# Nanobody mutations against a Bet v I/Major latex protein from Acorus

Target sequence: MVAGVHTEEFTSTVSVEKLWKAGVDDAHNLLPTLLPHVITGVEVIEGSGGPGTLKKFTFTDVVEYKSLTDRVDIYDPANHLFKHSVVEGGLLGTKLKSLVFEIKVEAAGEGGCLVKVKAEYDSIDDSFPTAEEAAKITGNVVGMIKAVEGYLLAN

Starting nanobody (VHH): EVQLVESGGGLVQPGGSLRLSCAASGFTLRDYLLAWYRQAPGKGRELVAGISSDGRTNYADSVKGRFTISRDNAKNTLYLQMNSLRPEDTAVYYCAAFDTLGGPISVKQHWGQGTLVTVSS

Predicted complex (target, then binder):
Amino acid sequence: MVAGVHTEEFTSTVSVEKLWKAGVDDAHNLLPTLLPHVITGVEVIEGSGGPGTLKKFTFTDVVEYKSLTDRVDIYDPANHLFKHSVVEGGLLGTKLKSLVFEIKVEAAGEGGCLVKVKAEYDSIDDSFPTAEEAAKITGNVVGMIKAVEGYLLAN
Amino acid sequence: EVQLVESGGGLVQPGGSLRLSCAASGFTLRDYLLAWYRQAPGKGRELVAGISSDGRTNYADSVKGRFTISRDNAKNTLYLQMNSLRPEDTAVYYCAAFDTLGGPISVKQHWGQGTLVTVSS
């Protein structure tokens, strides 16, 4: 078993508040429309956005797994900190024992933001993940946020 | 310069076939999730078919069994074989490439200019 961390960050001209609202609060409505080639739906199974909220992602057949369920662990809109864990599906149970993501949005530049994404994981097998595979794990969340950013910049 | 260029569109009678091609230049398609979208007059752009870097495919319900997506990484080209064409398939067809780093979610996307397919009796 291997515990690991991978981080990515990027800057945006979108404001902290816009990115937070669209990327965290409204993501379940936006993502199926922004990423229809991979995401068929995001269903809020339980909760209203705070800790304990469960969201089920379902995917198209291009994805090797059909679904995953995500639990909100920390929802802190005052500090723009969002932490969530995969609790069912995805790579959990086959490659990973645990997978936790953290998103932090900070003000940066004049009116823009800095987005920080962290993936924390514990592997079932020492052979997974390689550095490239770890980047792909974090890249899934970065990709979702960047899809939302692209939507906000176009509208 | 990064480009996707579609070709193979045209006018075809109902029940006919067309093969669309999408050639990439300035980047390599191998690690990208690739897709065909279409936009009919007065409608939004909709997904037609997708194909992952490892060859997994998905199709819109409206085209299942009639359309086949494929890729040729050696030629850096994406294809769409369209059979049993219907008037409702009339649209501009767009090629898209999504850099997923091998995962399902894209951080970059590239789009072509589109090729018109008209299905008319």

The target was a Bet v I/Major latex protein domain-containing protein from Acorus, possibly just one domain of it. The site combined two target loops, Leu35 to Ile39 and Thr60 to Tyr65, with a helical stretch from Lys136 to Lys146 and the strand residues Glu8 and Phe59. Numbering is sequential along each chain and follows no antibody scheme.

At the start, binder Leu33, Tyr37, Leu47 and Phe98 gathered around target His37, while CDR2 residues Ser52, Arg56 and Asn58 met target Val62. In CDR3, Pro104 and Ile105 reached between the target's loops and helix, and Val107 lay against the helix.

All structures and binding effects below were predicted by a model, so experiments might tell a different story. Each candidate carried one binder mutation and was compared with the reference, meaning the best design up to that point.

## 1. Gly50Asn

Gly50 in CDR2 only grazed target Val62. Replacing it with asparagine was expected to reduce affinity, so glycine stayed. The candidate had no reliable pose, which left a lack of room for the added side chain as only a guess.

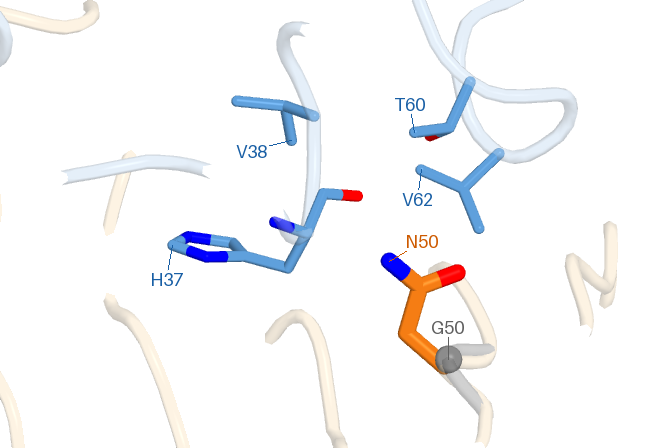
Gly50Asn laid onto the reference pose near target His37, Val38, Thr60 and Val62, with the old residue gray, the new one orange and the target's residues blue. Each close-up shows one of several predicted models, with close polar atoms joined by dashes; some don't hold up in repeat predictions, and the text doesn't count them.

## 2. Gly102Asn

Gly102 in CDR3 made marginal contact with target Lys136. Asparagine here was expected to leave affinity about the same and was not carried forward. It rested against target Gly139, a contact that apparently added little.

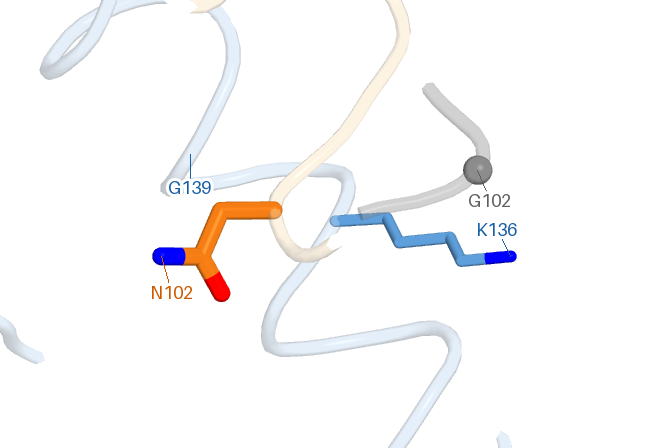
Gly102Asn near target Lys136 and Gly139, with the old binder laid onto the new pose.

## 3. Ser106Val

Ser106 in CDR3 lightly brushed target His37 and Gly143. The prediction for valine was reduced affinity, and the reference stood. No dependable pose emerged, though a branched, nonpolar side chain may have suited the loop less well than serine.

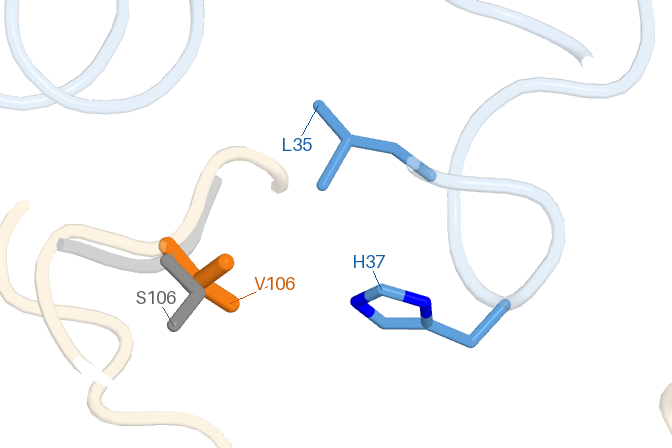
Ser106Val with target Leu35 and His37.

## 4. Leu101Val

Leu101 in CDR3 had only a glancing contact with target Lys136. Shortening it to valine was expected to reduce affinity, so the mutation was dropped. Both side chains are hydrophobic, and without a trustworthy pose the difference went unexplained.

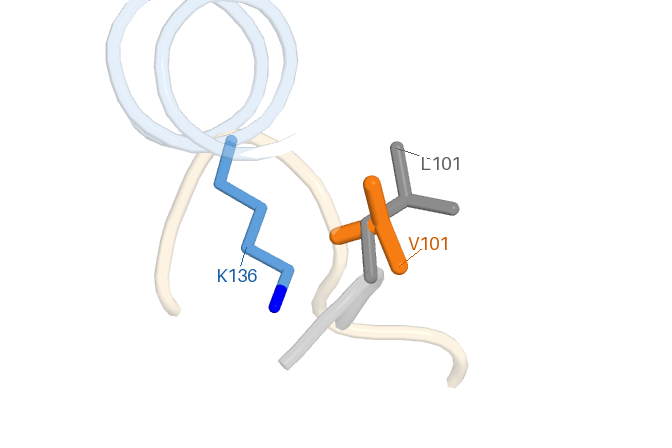
Leu101Val laid onto the reference pose beside target Lys136.

## 5. Ile51Trp

Ile51 in CDR2 scarcely reached target Val62. Tryptophan was expected to reduce affinity sharply and was rejected. The complex could not be placed with confidence. This position usually faces into a nanobody's core, so the large ring may have disturbed the support for CDR2.

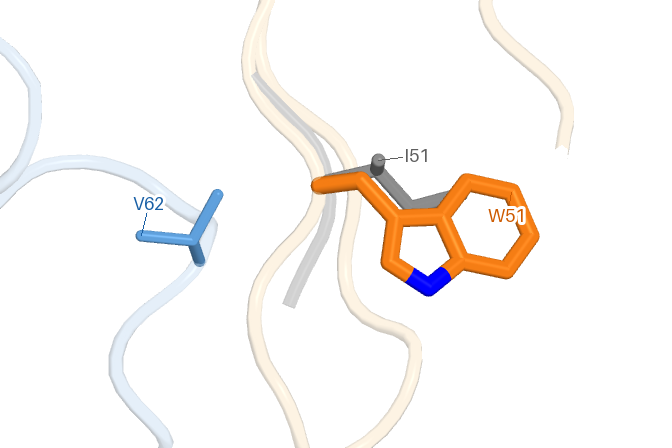
Ile51Trp laid onto the reference pose near target Val62.

## 6. Val107Glu

Val107 in CDR3 lay against target Val142 and Lys146. Glutamate was expected to enhance affinity, and this candidate became the reference.

Glu107 contacted target Gly139 and Val142, although it sat near the like charge of target Glu8. Elsewhere, binder Asp99 gained a salt bridge to target Lys136, binder Arg56 hydrogen-bonded to the backbone of target Val62, and binder Leu47 met target Pro36. The benefit may have come from better seating of the whole interface, with an acidic side chain suiting the lysine-bearing helix.

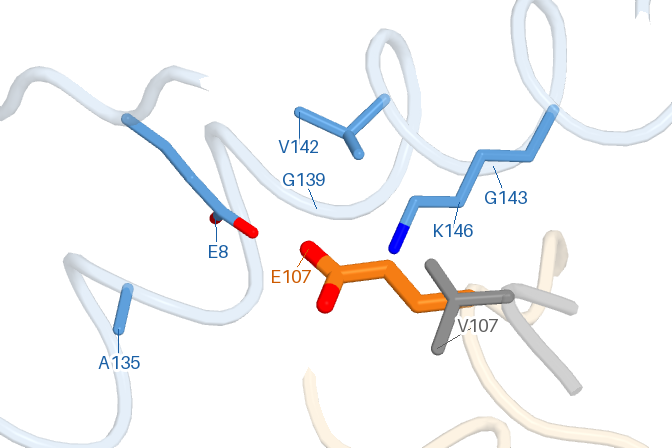
Val107Glu with target Glu8, Gly139, Val142 and Lys146.

## 7. Leu101Ser

In the new reference, binder Leu101 rested on target Glu132 and Lys136. Serine was expected to enhance affinity greatly, making Val107Glu + Leu101Ser the reference.

Ser101 hydrogen-bonded to target Lys136, and binder Glu107 gained a salt bridge to target Lys146. A small hydroxyl side chain probably suited this charged patch better than leucine or valine, neither of which can offer that hydrogen bond.

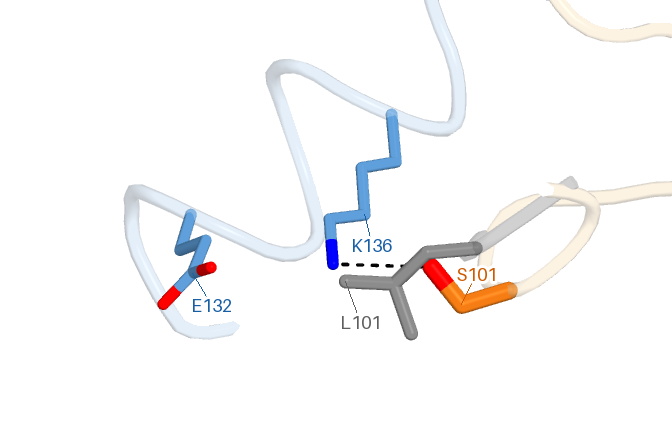
Leu101Ser with target Glu132 and Lys136.

## 8. Ile51Asp

This mutation put a charge in place of binder Ile51, which still only skimmed target Val62. A large reduction in affinity was predicted, and isoleucine was kept. There was no reliable pose to inspect, but burying a carboxylate beneath CDR2 would plausibly be costly.

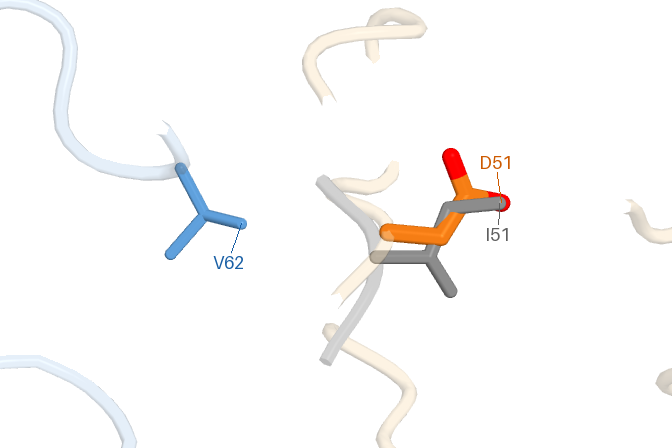
Ile51Asp with target Val62.

## 9. Ser106Tyr

Binder Ser106 now sat just within reach of target Gly139 and Gly143. Tyrosine was expected to reduce affinity substantially and was discarded.

The ring found no lasting target contact. Binder Ile105 picked up target Val38, but binder Glu107 lost its packing against target Gly139 and Val142, suggesting that the bulk shifted this part of CDR3 away from the helix.

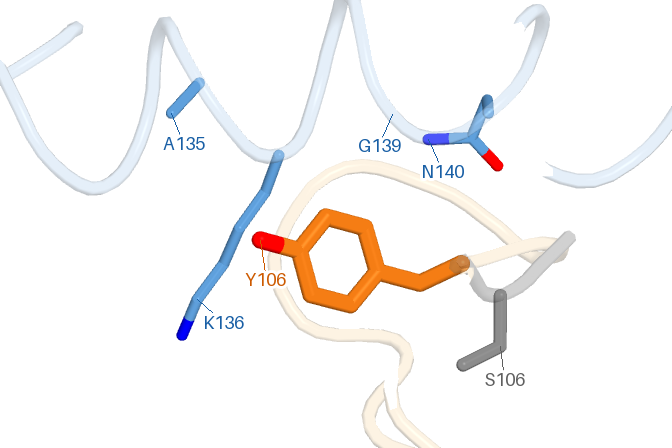
Ser106Tyr with target Ala135, Lys136, Gly139 and Asn140.

## 10. Glu107Thr

Binder Glu107 touched target Gly139 and Val142 and paired with Lys146, while remaining close to target Glu8. With threonine, reduced affinity was expected, so glutamate stayed.

Thr107 kept only the contact with target Val142. Relief from the nearby negative charge apparently did not repay the lost salt bridge and packing.

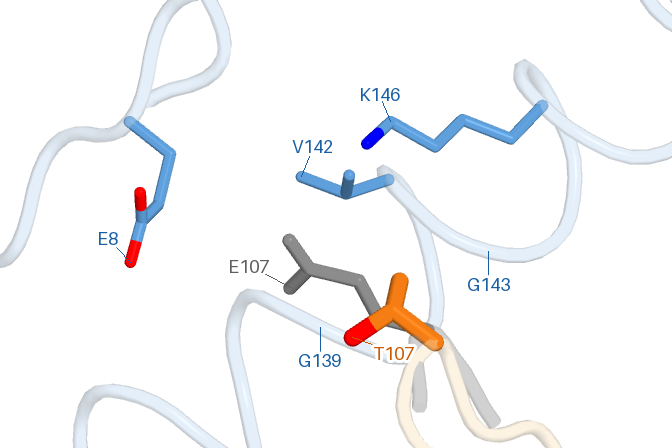
Glu107Thr with target Glu8, Gly139, Val142 and Lys146.

## 11. Ile105Trp

Ile105 in CDR3 nestled among target Leu35, Ile39, Asn140, Gly143 and Met144, with its backbone hydrogen-bonded to Asn140. Tryptophan was expected to reduce affinity markedly, and the reference held.

The ring traded target Ile39 for Val38 and Phe59 and bonded to the backbone of Asn140. Binder Gly102 changed its hydrogen bonding to target Asn140, while binder Arg56 and Ser101 lost their bonds to target Asp61 and Lys136, respectively. Despite some new packing elsewhere, fitting the ring probably pulled these polar contacts out of alignment.

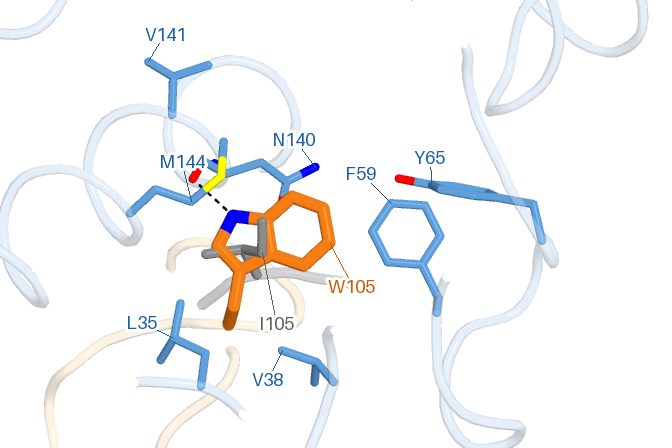
Ile105Trp with target Leu35, Val38, Phe59, Asn140 and Met144.

## 12. Asn58His

Asn58 in CDR2 leaned on target Thr60. Predicted affinity was essentially unchanged with histidine, and asparagine was retained. His58 made the same contact, so either polar side chain seemed adequate.

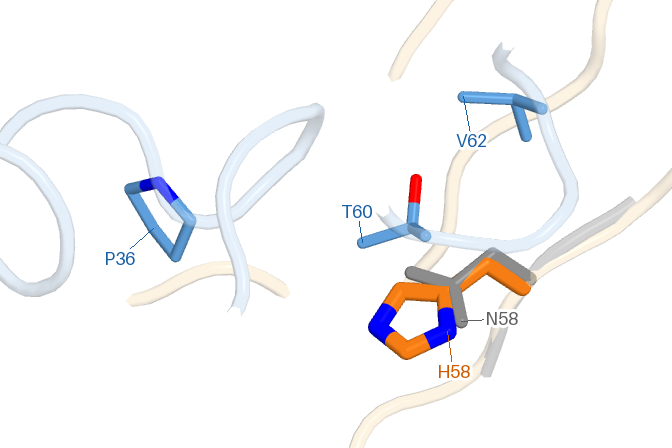
Asn58His with target Pro36, Thr60 and Val62.

## 13. Ser106Gly

This candidate removed the side chain of binder Ser106, a residue in faint contact with target Gly139 and Gly143. The mutation was expected to reduce affinity and was not kept.

The Gly106 backbone hydrogen-bonded to target Asn140, and binder Ser101 gained packing against target Lys136, so the contacts did not explain the loss. Glycine may have made the loop too flexible.

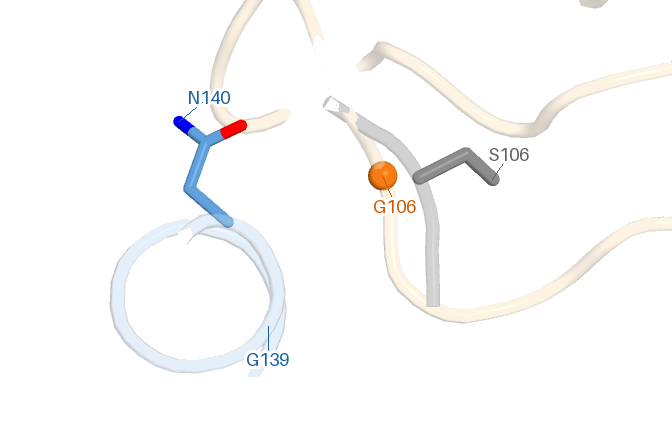
Ser106Gly with target Gly139 and Asn140.

## 14. Glu107Tyr

An aromatic ring replaced binder Glu107, which met target Gly139 and Val142 and formed the salt bridge to Lys146. A steep reduction in affinity was expected, leaving the reference in place.

Tyr107 lay against target Val142 and Lys146, and binder Pro104 lost contact with target Val38. As with threonine, the missing charge probably mattered, and the added bulk may also have displaced the loop.

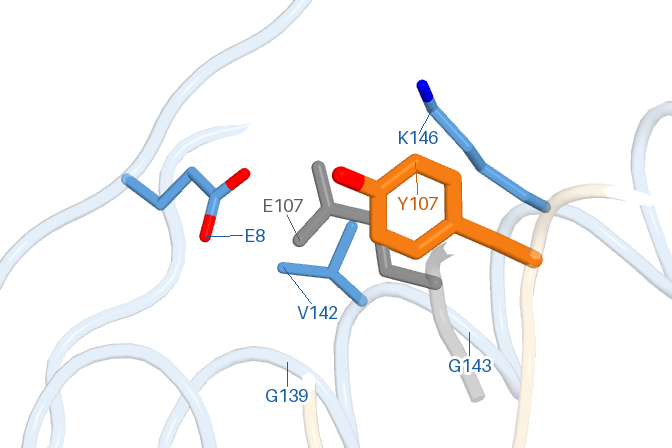
Glu107Tyr with target Glu8, Gly139, Val142 and Lys146.

## 15. Ile105His

Binder Ile105 occupied the largely hydrophobic pocket lined by target Leu35, Ile39 and Met144. Histidine was expected to reduce affinity severely, so isoleucine remained. No credible pose resulted, but a flat, polar ring was probably a poor substitute for a compact aliphatic side chain.

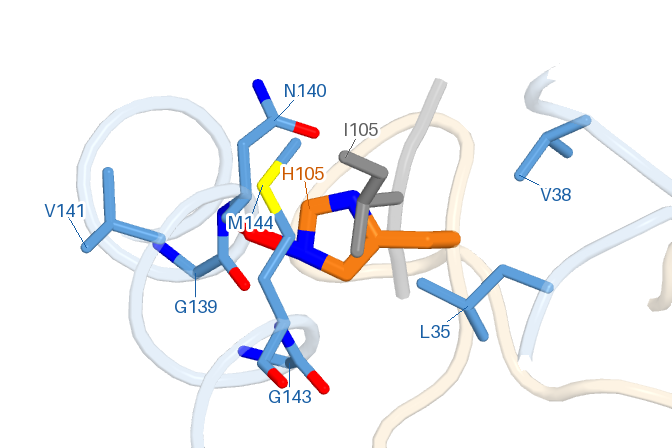
Ile105His with target Leu35, Val38, Asn140, Gly143 and Met144.

## 16. Pro104Ser

Pro104 in CDR3 sat against target Val38, Phe59, Val63 and Tyr65. The prediction for serine was much reduced affinity, and proline was kept.

Ser104 gave up that packing and made a backbone hydrogen bond to target Asn140. Some packing appeared elsewhere, but binder Arg56, Ser101 and Gly102 lost hydrogen bonds to the target. Proline likely both filled the hydrophobic patch and held CDR3 in shape.

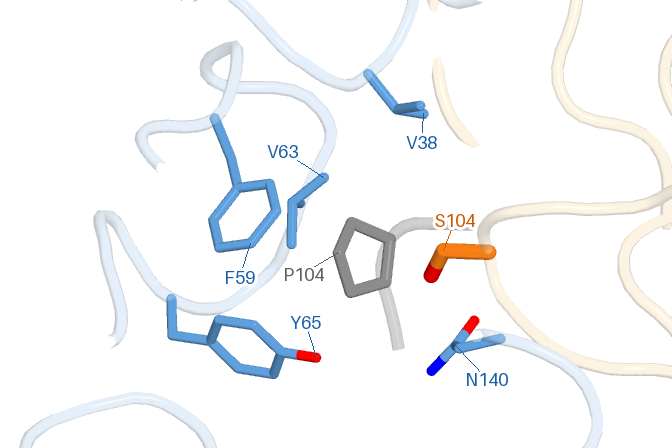
Pro104Ser with target Val38, Phe59, Val63, Tyr65 and Asn140.

## 17. Ile51Leu

Binder Ile51, hardly in contact with target Val62, was exchanged for its isomer leucine. This was expected to reduce affinity greatly, and the reference was unchanged.

Leu51 made the same slight contact, and binder Arg56 gained packing against target Asp61, neither of which accounted for the drop. Together with tryptophan and aspartate, the result suggested that CDR2 depended on isoleucine's particular shape.

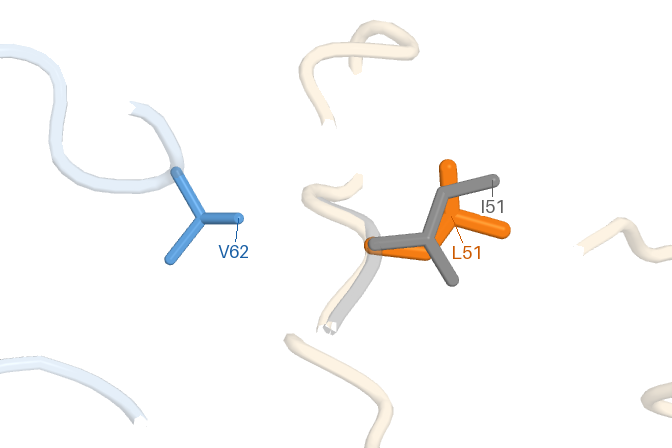
Ile51Leu with target Val62.

## The final design and what the target wants

The best design was Val107Glu + Leu101Ser, which had a confidently modelled interface and was expected to have much higher affinity than the start.

Final sequence: EVQLVESGGGLVQPGGSLRLSCAASGFTLRDYLLAWYRQAPGKGRELVAGISSDGRTNYADSVKGRFTISRDNAKNTLYLQMNSLRPEDTAVYYCAAFDTSGGPISEKQHWGQGTLVTVSS

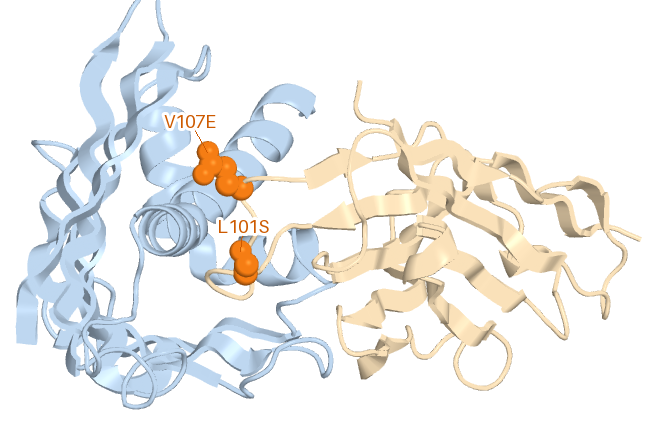
The final complex, with the target pale blue, the binder pale orange and the side chains from Val107Glu + Leu101Ser as orange spheres.

The predictions favored a compact hydrophobic center in CDR3, with Pro104 against target Val38, Phe59, Val63 and Tyr65, and Ile105 among target Leu35, Ile39 and Met144. Around it, they favored polar partners for the target helix: a small hydrogen-bonding residue at binder position 101, joining Asp99 at target Lys136, and an acidic residue at 107 for target Lys146. Binder Tyr37, Leu47 and Phe98 around target His37, and Ser52 and Arg56 at target Val62, also contributed contacts but were never varied.

Binder positions 58 and 102 tolerated the substitutions tried. The predictions argued against aromatic rings at binder positions 105 to 107, and against giving up the proline at 104 or the charge at 107. They also favored keeping binder Gly50, Ile51 and Ser106, where every replacement tried lowered predicted affinity even though the original residues hardly touched the target.